Substitutions in a nanobody designed against PrgE

The target was the type III secretion system protein PrgE from Vagococcus.

Target sequence, possibly a single domain: MQYTRPTGVRKSISKEFEVGNHQAMIKKVTRLPGDKKKKKDTFMIHLEGVHGESILSFLTFDTPFTNENLQYLLASIEDNGVAIPDMSFRYNRETYEFLYGKNVFINVAEGKYKGKKQNQVTGFITLKEYQQENF

Starting nanobody, numbered sequentially along the chain: EVQLVESGGGLVQAGGSLRLSCAASGFTYPIIFMDWYRQAPGKQRVVVASIDYDGDTEYSNSVKGRFTISRDNAKNTVYLQMNSLKPEDTAVYYCAASTPAEKALRLKEYWGQGTQVTVSS

Here is the predicted structure of the unmutated complex.
């Protein structure tokens, strides 16, 4: 074989989370601002698993589900050994800077995307929930 | 009302060009991905081009180099510039948009009605 230098940059192969409960880390938080009318402010949360898995999750503000979703996200962070600061958790710089790099527990379930089977996050979960098989 | 409205389809000679548009309205959540799919007669619907919120694009191998997806975030509109059209590109082209679901921390997908593209020899 004659050597030919490869061209381009190889991308890492992303592994999919399997269905079930997992440990993960918040690798990145992307701010998706809404508008003054209908569109809501959202954090797009990039999660990485212990085996290099990748998945997206979303925290949307000013919905009937925002407070519950945020409470479980923070409880999951707390259960990973982080004291939760006394601050206003909302769509702001302090909140996304706090979330960045934090370890969490997540539940992943079967879903569909682009006509293909693709697993998706169903929630951030507590340590107690993480330890249960049927969550 | 959530709506995706496609336009720009039609009949074109092989080697020609068309530009498809898809205008999104009524969305409460940010649109994370906008995609073009196509469905040829007797075939499954397949993705041909995708663009994310940052403008990063992906293409199927069959259209790479000939088709260009682009997005105007201010208008919530996605475009598909189709050049060097071949008879094999004949299909119904569908616009799709993916947003966070309200209750779940996952994506929900919305579809347009489709626009016919016919490429004659």
């Amino acid at each position: 074989m004659q050597y030919t230098r490869p061209t381009g940059v190889r991308k890492s192969i992303s592994k999919e989370f399997e269905v079930g409960n997992h440990q993960a880390m918040i690798k990145k938080v992307t701010r998706l601002p809404g508008d003054k009318k209908k569109k809501k402010d959202t954090f797009m949360i990039h999660l990485e698993g212990v085996h290099g898995e990748s998945i997206l999750s979303f925290l949307t503000f000013d919905t009937p589900f925002t407070n519950e979703n945020l409470q479980y996200l923070l409880a999951s962070i707390e259960d990973n050994g982080v004291a939760i600061p006394d601050m206003s958790f909302r769509y702001n710089r302090e909140t996304y800077e706090f979330l960045y790099g934090k370890n969490v527990f997540i539940n992943v379930a079967e879903g569909k995307y682009k006509g293909k089977k693709q697993n998706q996050v169903t929630g951030f979960i507590t340590l107690k929930e993480y330890q249960q098989e049927n969550f | 009302e959530v709506q995706l409205v496609e336009s720009g389809g039609g009949l074109v000679q092989a080697g020609g060009s068309l530009r498809l548009s898809c205008a999104a309205s009524g969305f409460t959540y940010p649109i994370i991905f906008m995609d073009w799919y196509r469905q040829a007669p007797g075939k499954q619907r397949v993705v041909v081009a995708s663009i994310d919120y940052d403008g990063d694009t992906e293409y199927s191998n069959s259209v790479k180099g000939r088709f260009t997806i682009s997005r105007d975030n201010a208008k919530n509109t996605v475009y598909l510039q189709m050049n060097s059209l071949k008879p094999e590109d004949t299909a119904v082209y569908y616009c799709a948009a993916s947003t966070p679901a309200e209750k779940a921390l996952r994506l929900k997908e919305y579809w347009g009605q489709g626009t016919q593209v016919t490429v004659s020899s």

All structures and binding outcomes were predicted in silico, and none was measured.

The first step changed nanobody isoleucine 32 to proline in CDR1 and was predicted to be tolerated. Proline kept the packing on target Phe58 but lost Met44, perhaps offset by new contacts such as a salt bridge from binder Asp54 to target Lys28. The starting design remained the parent, the best design so far.

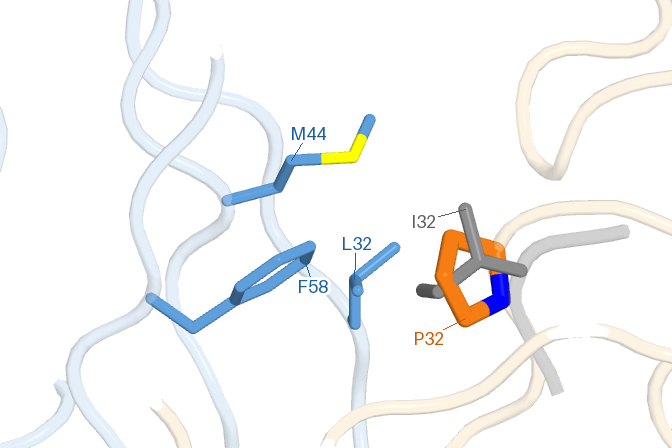
Isoleucine 32 to proline, with the old side chain gray, the new one orange, and target Leu32, Met44 and Phe58 blue. Dashes in these pictures mark polar contacts in a single prediction; the text counts only contacts that most of the models share.

Changing tyrosine 53 to phenylalanine in CDR2 and proline 100 to alanine in CDR3 had a negative predicted effect. The original residues had rested on target Met44 and Phe58, respectively. The variant could not be placed reliably, leaving the cause unclear, and was dropped.

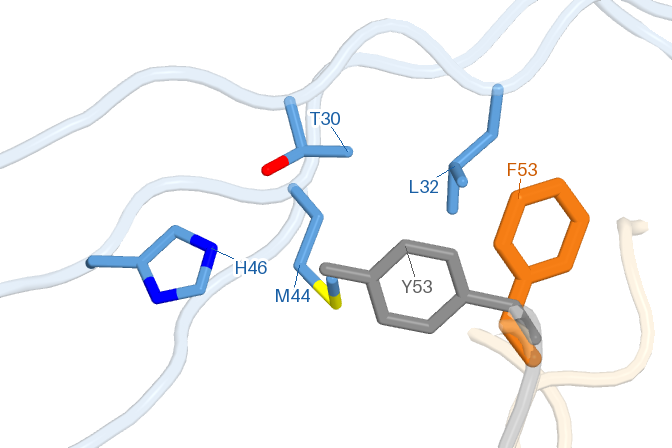
Tyrosine 53 to phenylalanine, beside target Leu32 and Met44.

Two CDR1 substitutions, threonine 28 to glutamate and isoleucine 32 to tryptophan, came out far behind in the prediction. Thr28 had shared a backbone hydrogen bond with target Lys40, and Ile32 had lain against Met44 and Phe58. Tryptophan may have crowded that patch, although no dependable structure was available to show it.

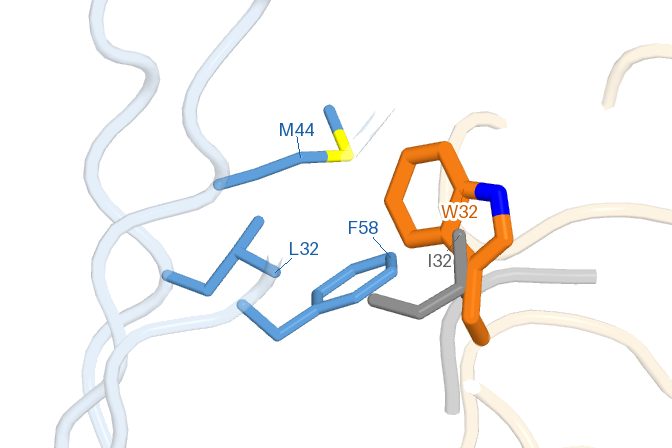
Isoleucine 32 to tryptophan, near target Met44 and Phe58.

In CDR3, proline 100 to valine with glutamate 109 to aspartate left predicted affinity about level, and neither was kept. Valine held target Phe58 and added Thr60. Aspartate packed on target Tyr113 and hydrogen-bonded to the Lys114 and Gly115 backbone, a loop glutamate had only grazed. These extra contacts brought no evident benefit.

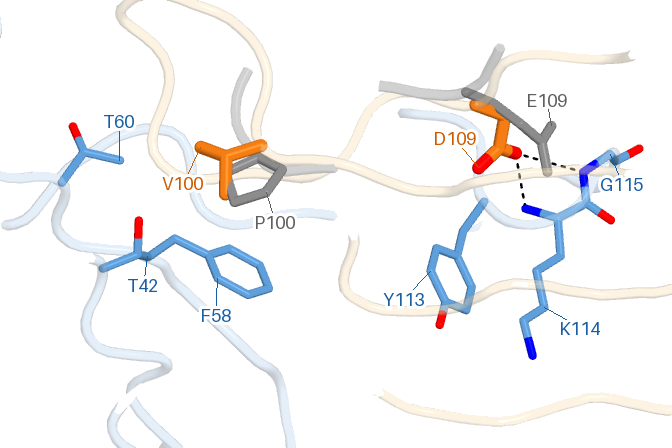
Proline 100 to valine and glutamate 109 to aspartate, with target Phe58 and Tyr113.

The next step combined phenylalanine 27 to glutamine in CDR1 with proline 100 to tyrosine, lysine 103 to phenylalanine and arginine 106 to phenylalanine in CDR3, and was predicted to be severely damaging. The original CDR3 residues had contacted target Phe58, Phe65, Gln120 and Thr122. Three new rings may have fitted poorly, but the binding geometry was uncertain.

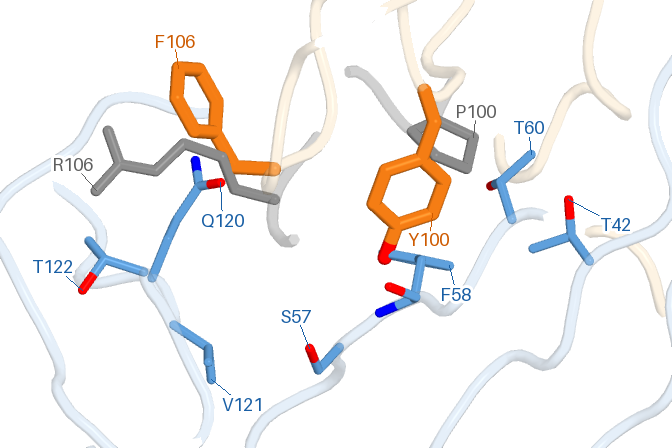
Arginine 106 to phenylalanine and proline 100 to tyrosine, overlaid on the parent's pose near target Phe58 and Gln120.

With leucine 105 to glycine and arginine 106 to leucine in CDR3, the modelled interaction got stronger. Position 105 lost its backbone hydrogen bond to target Ser57, while Leu106 kept Gln120 but not Thr122. The nanobody shifted, and its Thr28 switched backbone partners from target Lys40 to Asp35, so repositioning may have supplied the gain. This variant became the parent.

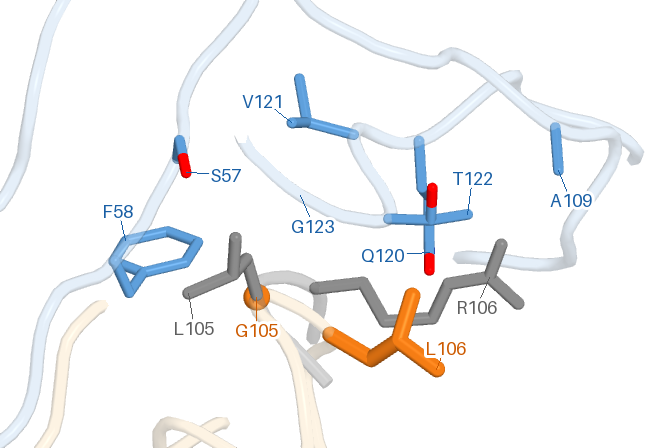
Leucine 105 to glycine and arginine 106 to leucine, with target Ser57, Gln120 and Thr122.

Glycine 105 to isoleucine with glutamate 109 to tyrosine was expected to reduce affinity. Isoleucine packed on target Phe58 and Val121 through Gly123, where glycine had made little contact, and tyrosine lay on Tyr113. The added packing did not explain the decline, and the parent stood.

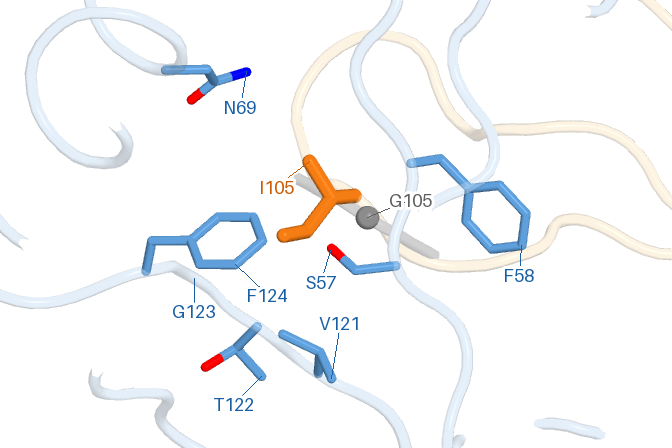
Glycine 105 to isoleucine, among target Phe58, Val121 and Thr122.

Threonine 28 to alanine, serine 50 to isoleucine, tyrosine 53 to asparagine and lysine 103 to glycine, spanning all three CDRs, had a strongly negative predicted effect. Ser50 had lacked a steady partner, but the others had packed on target Lys38, Lys40, Leu32 and Phe65. Trimming them together was plausibly costly, though no reliable complex emerged.

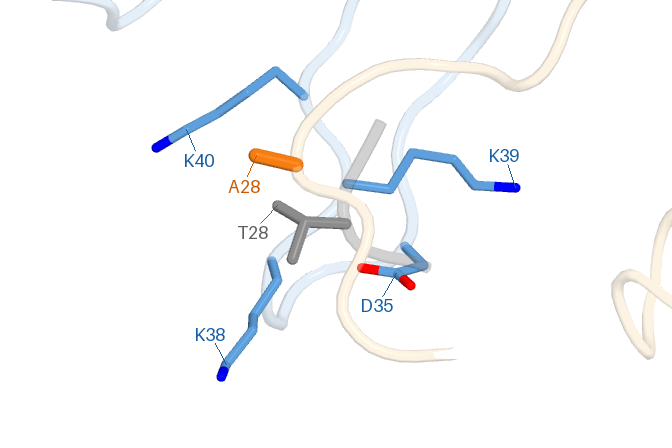
Threonine 28 to alanine, beside target Asp35, Lys38 and Lys40.

Tyrosine 53 to tryptophan and glycine 55 to aspartate in CDR2, with alanine 104 to glycine and glycine 105 to isoleucine in CDR3, came out ahead in the prediction. The larger ring at 53 reached target Met44 and Leu56 as well as Leu32, and Ile105 packed on Asn69 and Thr122. Binder Asp55 and Gly104 made little or no contact. The pose shifted, restoring the bond from Thr28 to target Lys40. Better nonpolar burial may have helped, although no substitution was isolated, and all four entered the parent.

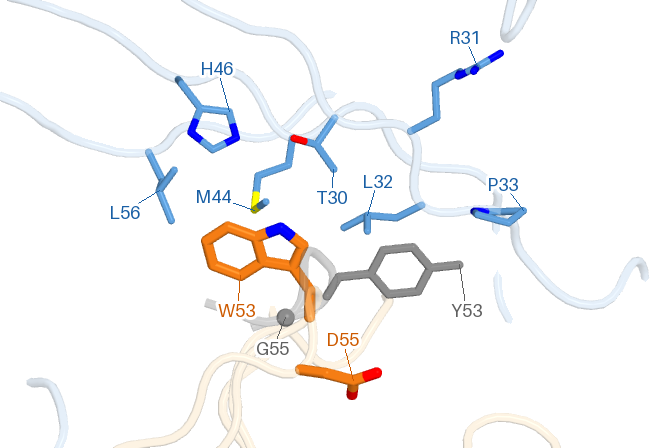
Tyrosine 53 to tryptophan and glycine 55 to aspartate, with target Leu32, Met44 and Leu56.

Lysine 103 to asparagine with leucine 106 to arginine was predicted to be tolerated, but was not carried forward. Asn103 preserved the packing on target Phe65 and the backbone hydrogen bond to Asn69, suggesting that lysine's charge was dispensable. Arg106 leaned on target Gln120 instead of Thr122.

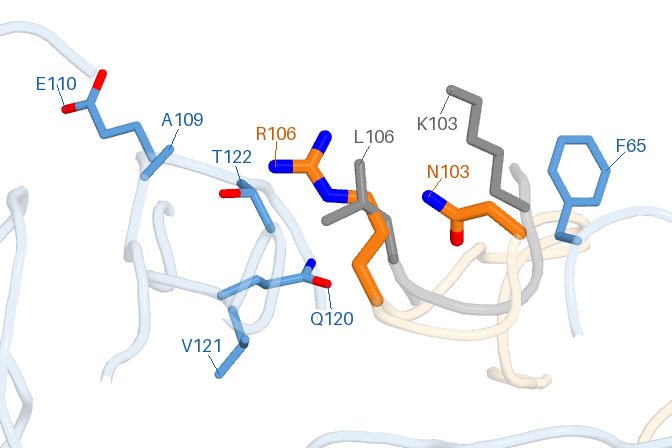
Leucine 106 to arginine and lysine 103 to asparagine, with target Gln120 and Phe65.

On its own, glutamate 109 to tyrosine weakened the modelled interaction. In this parent, glutamate hydrogen-bonded to the backbone of target Lys114. Tyrosine traded that bond for packing on Tyr113, and binder Asp35 lost its salt bridge to Lys114. An acidic side chain appeared better suited to this lysine-rich loop.

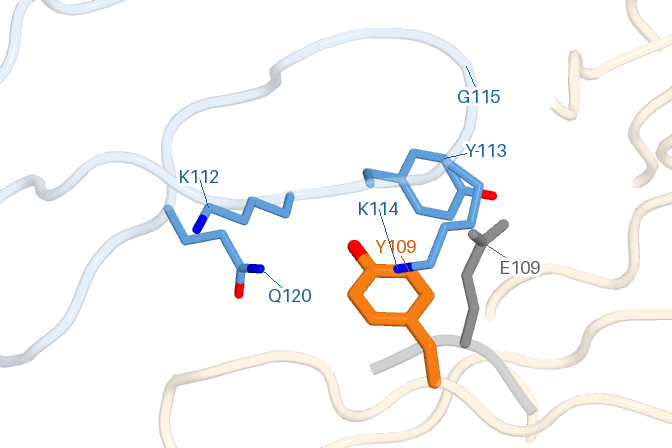
Glutamate 109 to tyrosine, beside target Tyr113 and Lys114.

Tyrosine 29 to leucine and aspartate 35 to glycine in CDR1, serine 50 to asparagine in CDR2 and leucine 107 to phenylalanine in CDR3 were together expected to reduce affinity greatly. Leu29 lost target Thr63, and positions 35 and 50 gave up their salt bridge and hydrogen bond to Lys114. Broader packing by Phe107 and a replacement salt bridge from binder Glu58 apparently could not compensate.

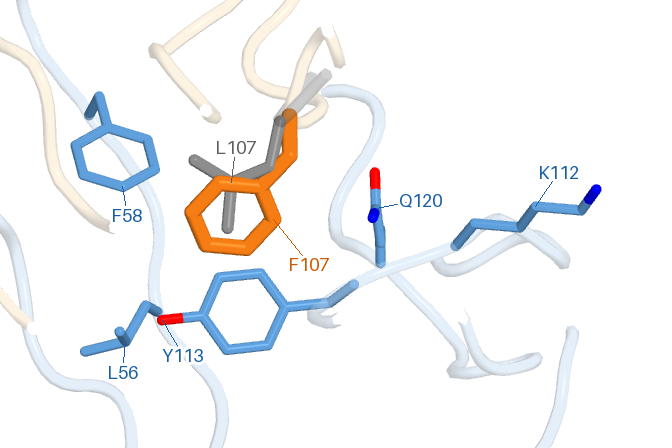
Leucine 107 to phenylalanine, among target Leu56, Phe58 and Tyr113.

Taken alone, tyrosine 29 to leucine had a negative predicted effect. Leucine retained target Thr60 and picked up Lys40 but again lost Thr63, suggesting that it was too short to span both threonines.

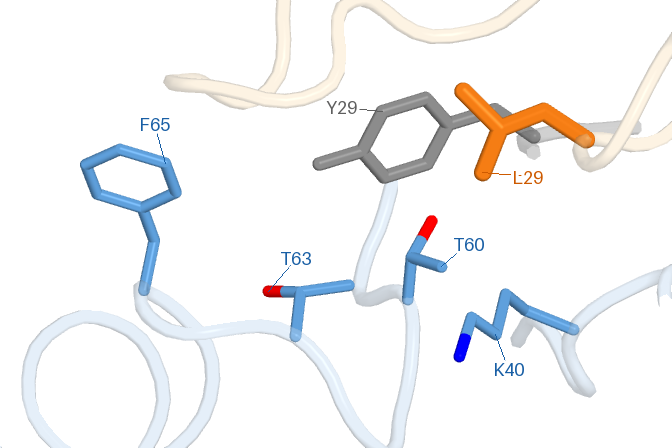
Tyrosine 29 to leucine, near target Lys40, Thr60 and Thr63.

Proline 30 to tyrosine with isoleucine 32 to methionine, both in CDR1, was predicted to be damaging. Both new side chains touched target Leu32, but position 30 lost target Thr42 and position 32 lost Met44. The compact originals probably fitted these strands more closely.

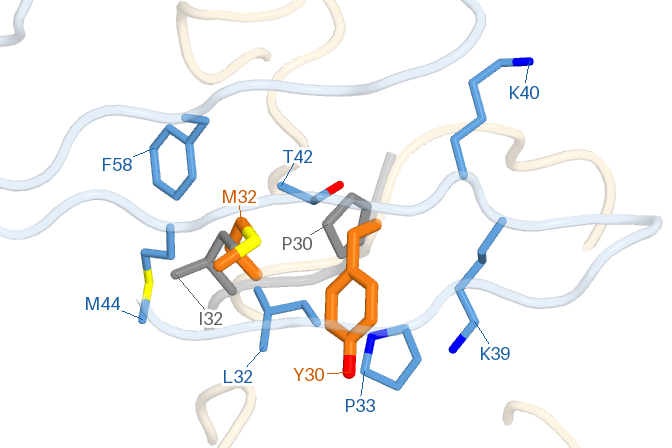
Proline 30 to tyrosine and isoleucine 32 to methionine, with target Leu32, Thr42 and Met44.

A step joining tyrosine 29 to histidine with lysine 103 to glycine, glycine 104 to serine and isoleucine 105 to asparagine came out behind in the prediction. His29 lost target Thr63, Gly103 only brushed Phe65, and Ser104 had no steady partner. Asn105 hydrogen-bonded to target Ser57 and the backbone of Phe58 and Thr122, which seemingly did not repay the lost packing.

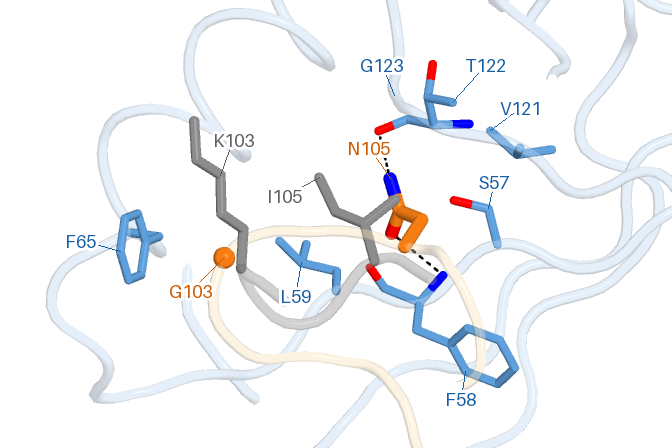
Isoleucine 105 to asparagine and lysine 103 to glycine, with target Ser57, Phe65 and Thr122.

Tyrosine 29 to phenylalanine was expected to enhance affinity and was adopted into the parent. Unlike leucine or histidine, phenylalanine kept both target Thr60 and Thr63, and it also met Lys40. The backbone of binder Ile105 gained hydrogen bonds to target Ser57 and Phe58, although binder Asp35 lost its salt bridge. Removing the hydroxyl may have let the ring settle better while preserving its span.

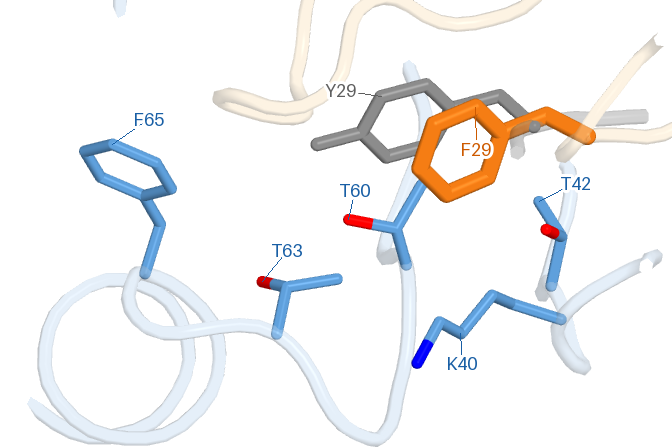
Tyrosine 29 to phenylalanine, near target Lys40, Thr60 and Thr63.

Applied to this parent, glutamate 109 to tyrosine had a negative predicted effect. Glutamate had packed on target Tyr113 and bonded to the Lys114 backbone, whereas tyrosine merely grazed Gln120, again pointing to the value of the carboxylate.

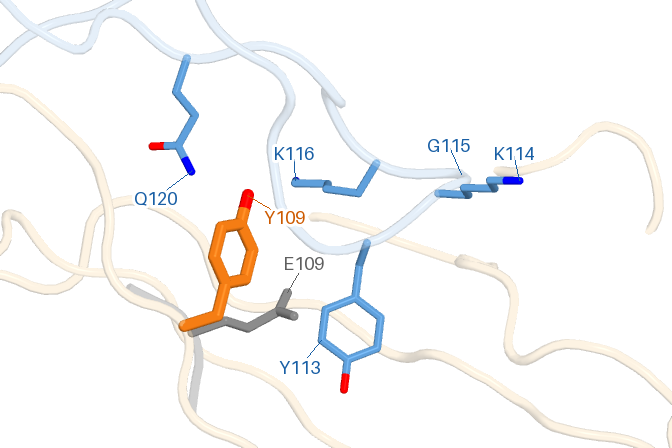
Glutamate 109 to tyrosine, with target Tyr113, Lys114 and Gln120.

With serine 98 to threonine, glutamate 102 to leucine, lysine 103 to glycine and isoleucine 105 to valine, all in CDR3, the modelled interaction got much weaker. Thr98 gained packing on target Tyr113, but positions 102 and 103 largely released Phe65. Val105 kept only target Thr122, losing Asn69, Val121, Phe124 and both backbone hydrogen bonds. These losses probably acted together, and the parent was retained.

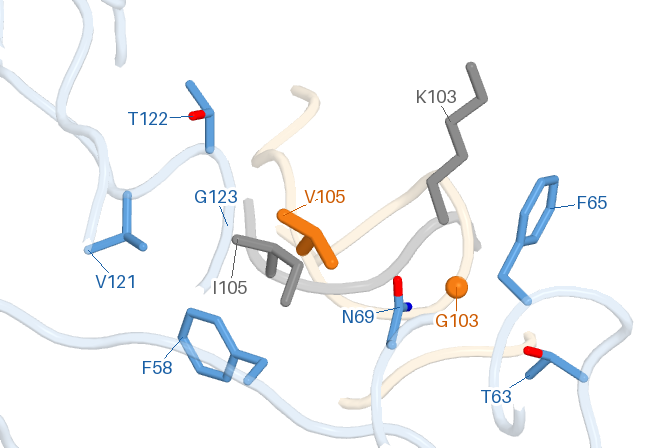
Isoleucine 105 to valine and lysine 103 to glycine, with target Phe65, Asn69 and Thr122.

The best design carried Phe29, Trp53, Asp55, Gly104, Ile105 and Leu106. It came out far ahead of the start in the prediction, with moderate confidence in its modelled interface.

Final sequence: EVQLVESGGGLVQAGGSLRLSCAASGFTFPIIFMDWYRQAPGKQRVVVASIDWDDDTEYSNSVKGRFTISRDNAKNTVYLQMNSLKPEDTAVYYCAASTPAEKGILLKEYWGQGTQVTVSS

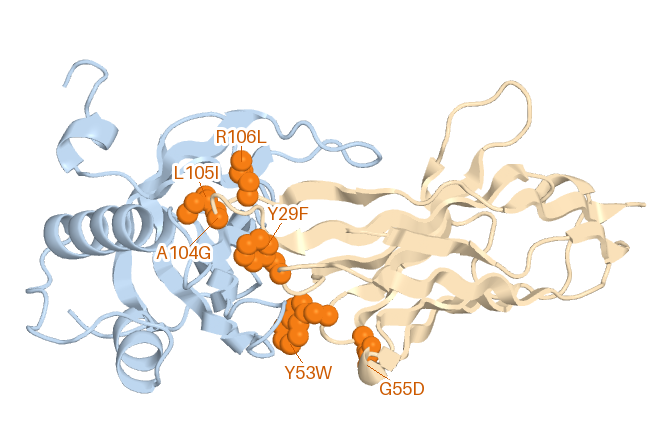
The final complex, with the target pale blue, the binder pale orange and side chains differing from the start as orange spheres.

Overall, the predictions favored nonpolar coverage of the target's strands. In CDR1, this meant phenylalanine at 29 across target Thr60 and Thr63, and compact residues at 30 and 32 over target Leu32, Thr42, Met44 and Phe58. Binder Trp53 on target Met44 and binder Ile105 near target Asn69 and Thr122 were favored only within grouped substitutions, while binder Pro100 and Leu107 covered target Phe58. The predictions also favored a side chain at 103 able to reach target Phe65 and an acidic residue at 109 facing the target Lys114 backbone. They disfavored leucine at 29, tyrosine at 109, and combinations placing large rings at 30, 32 or 100 or glycine at 103.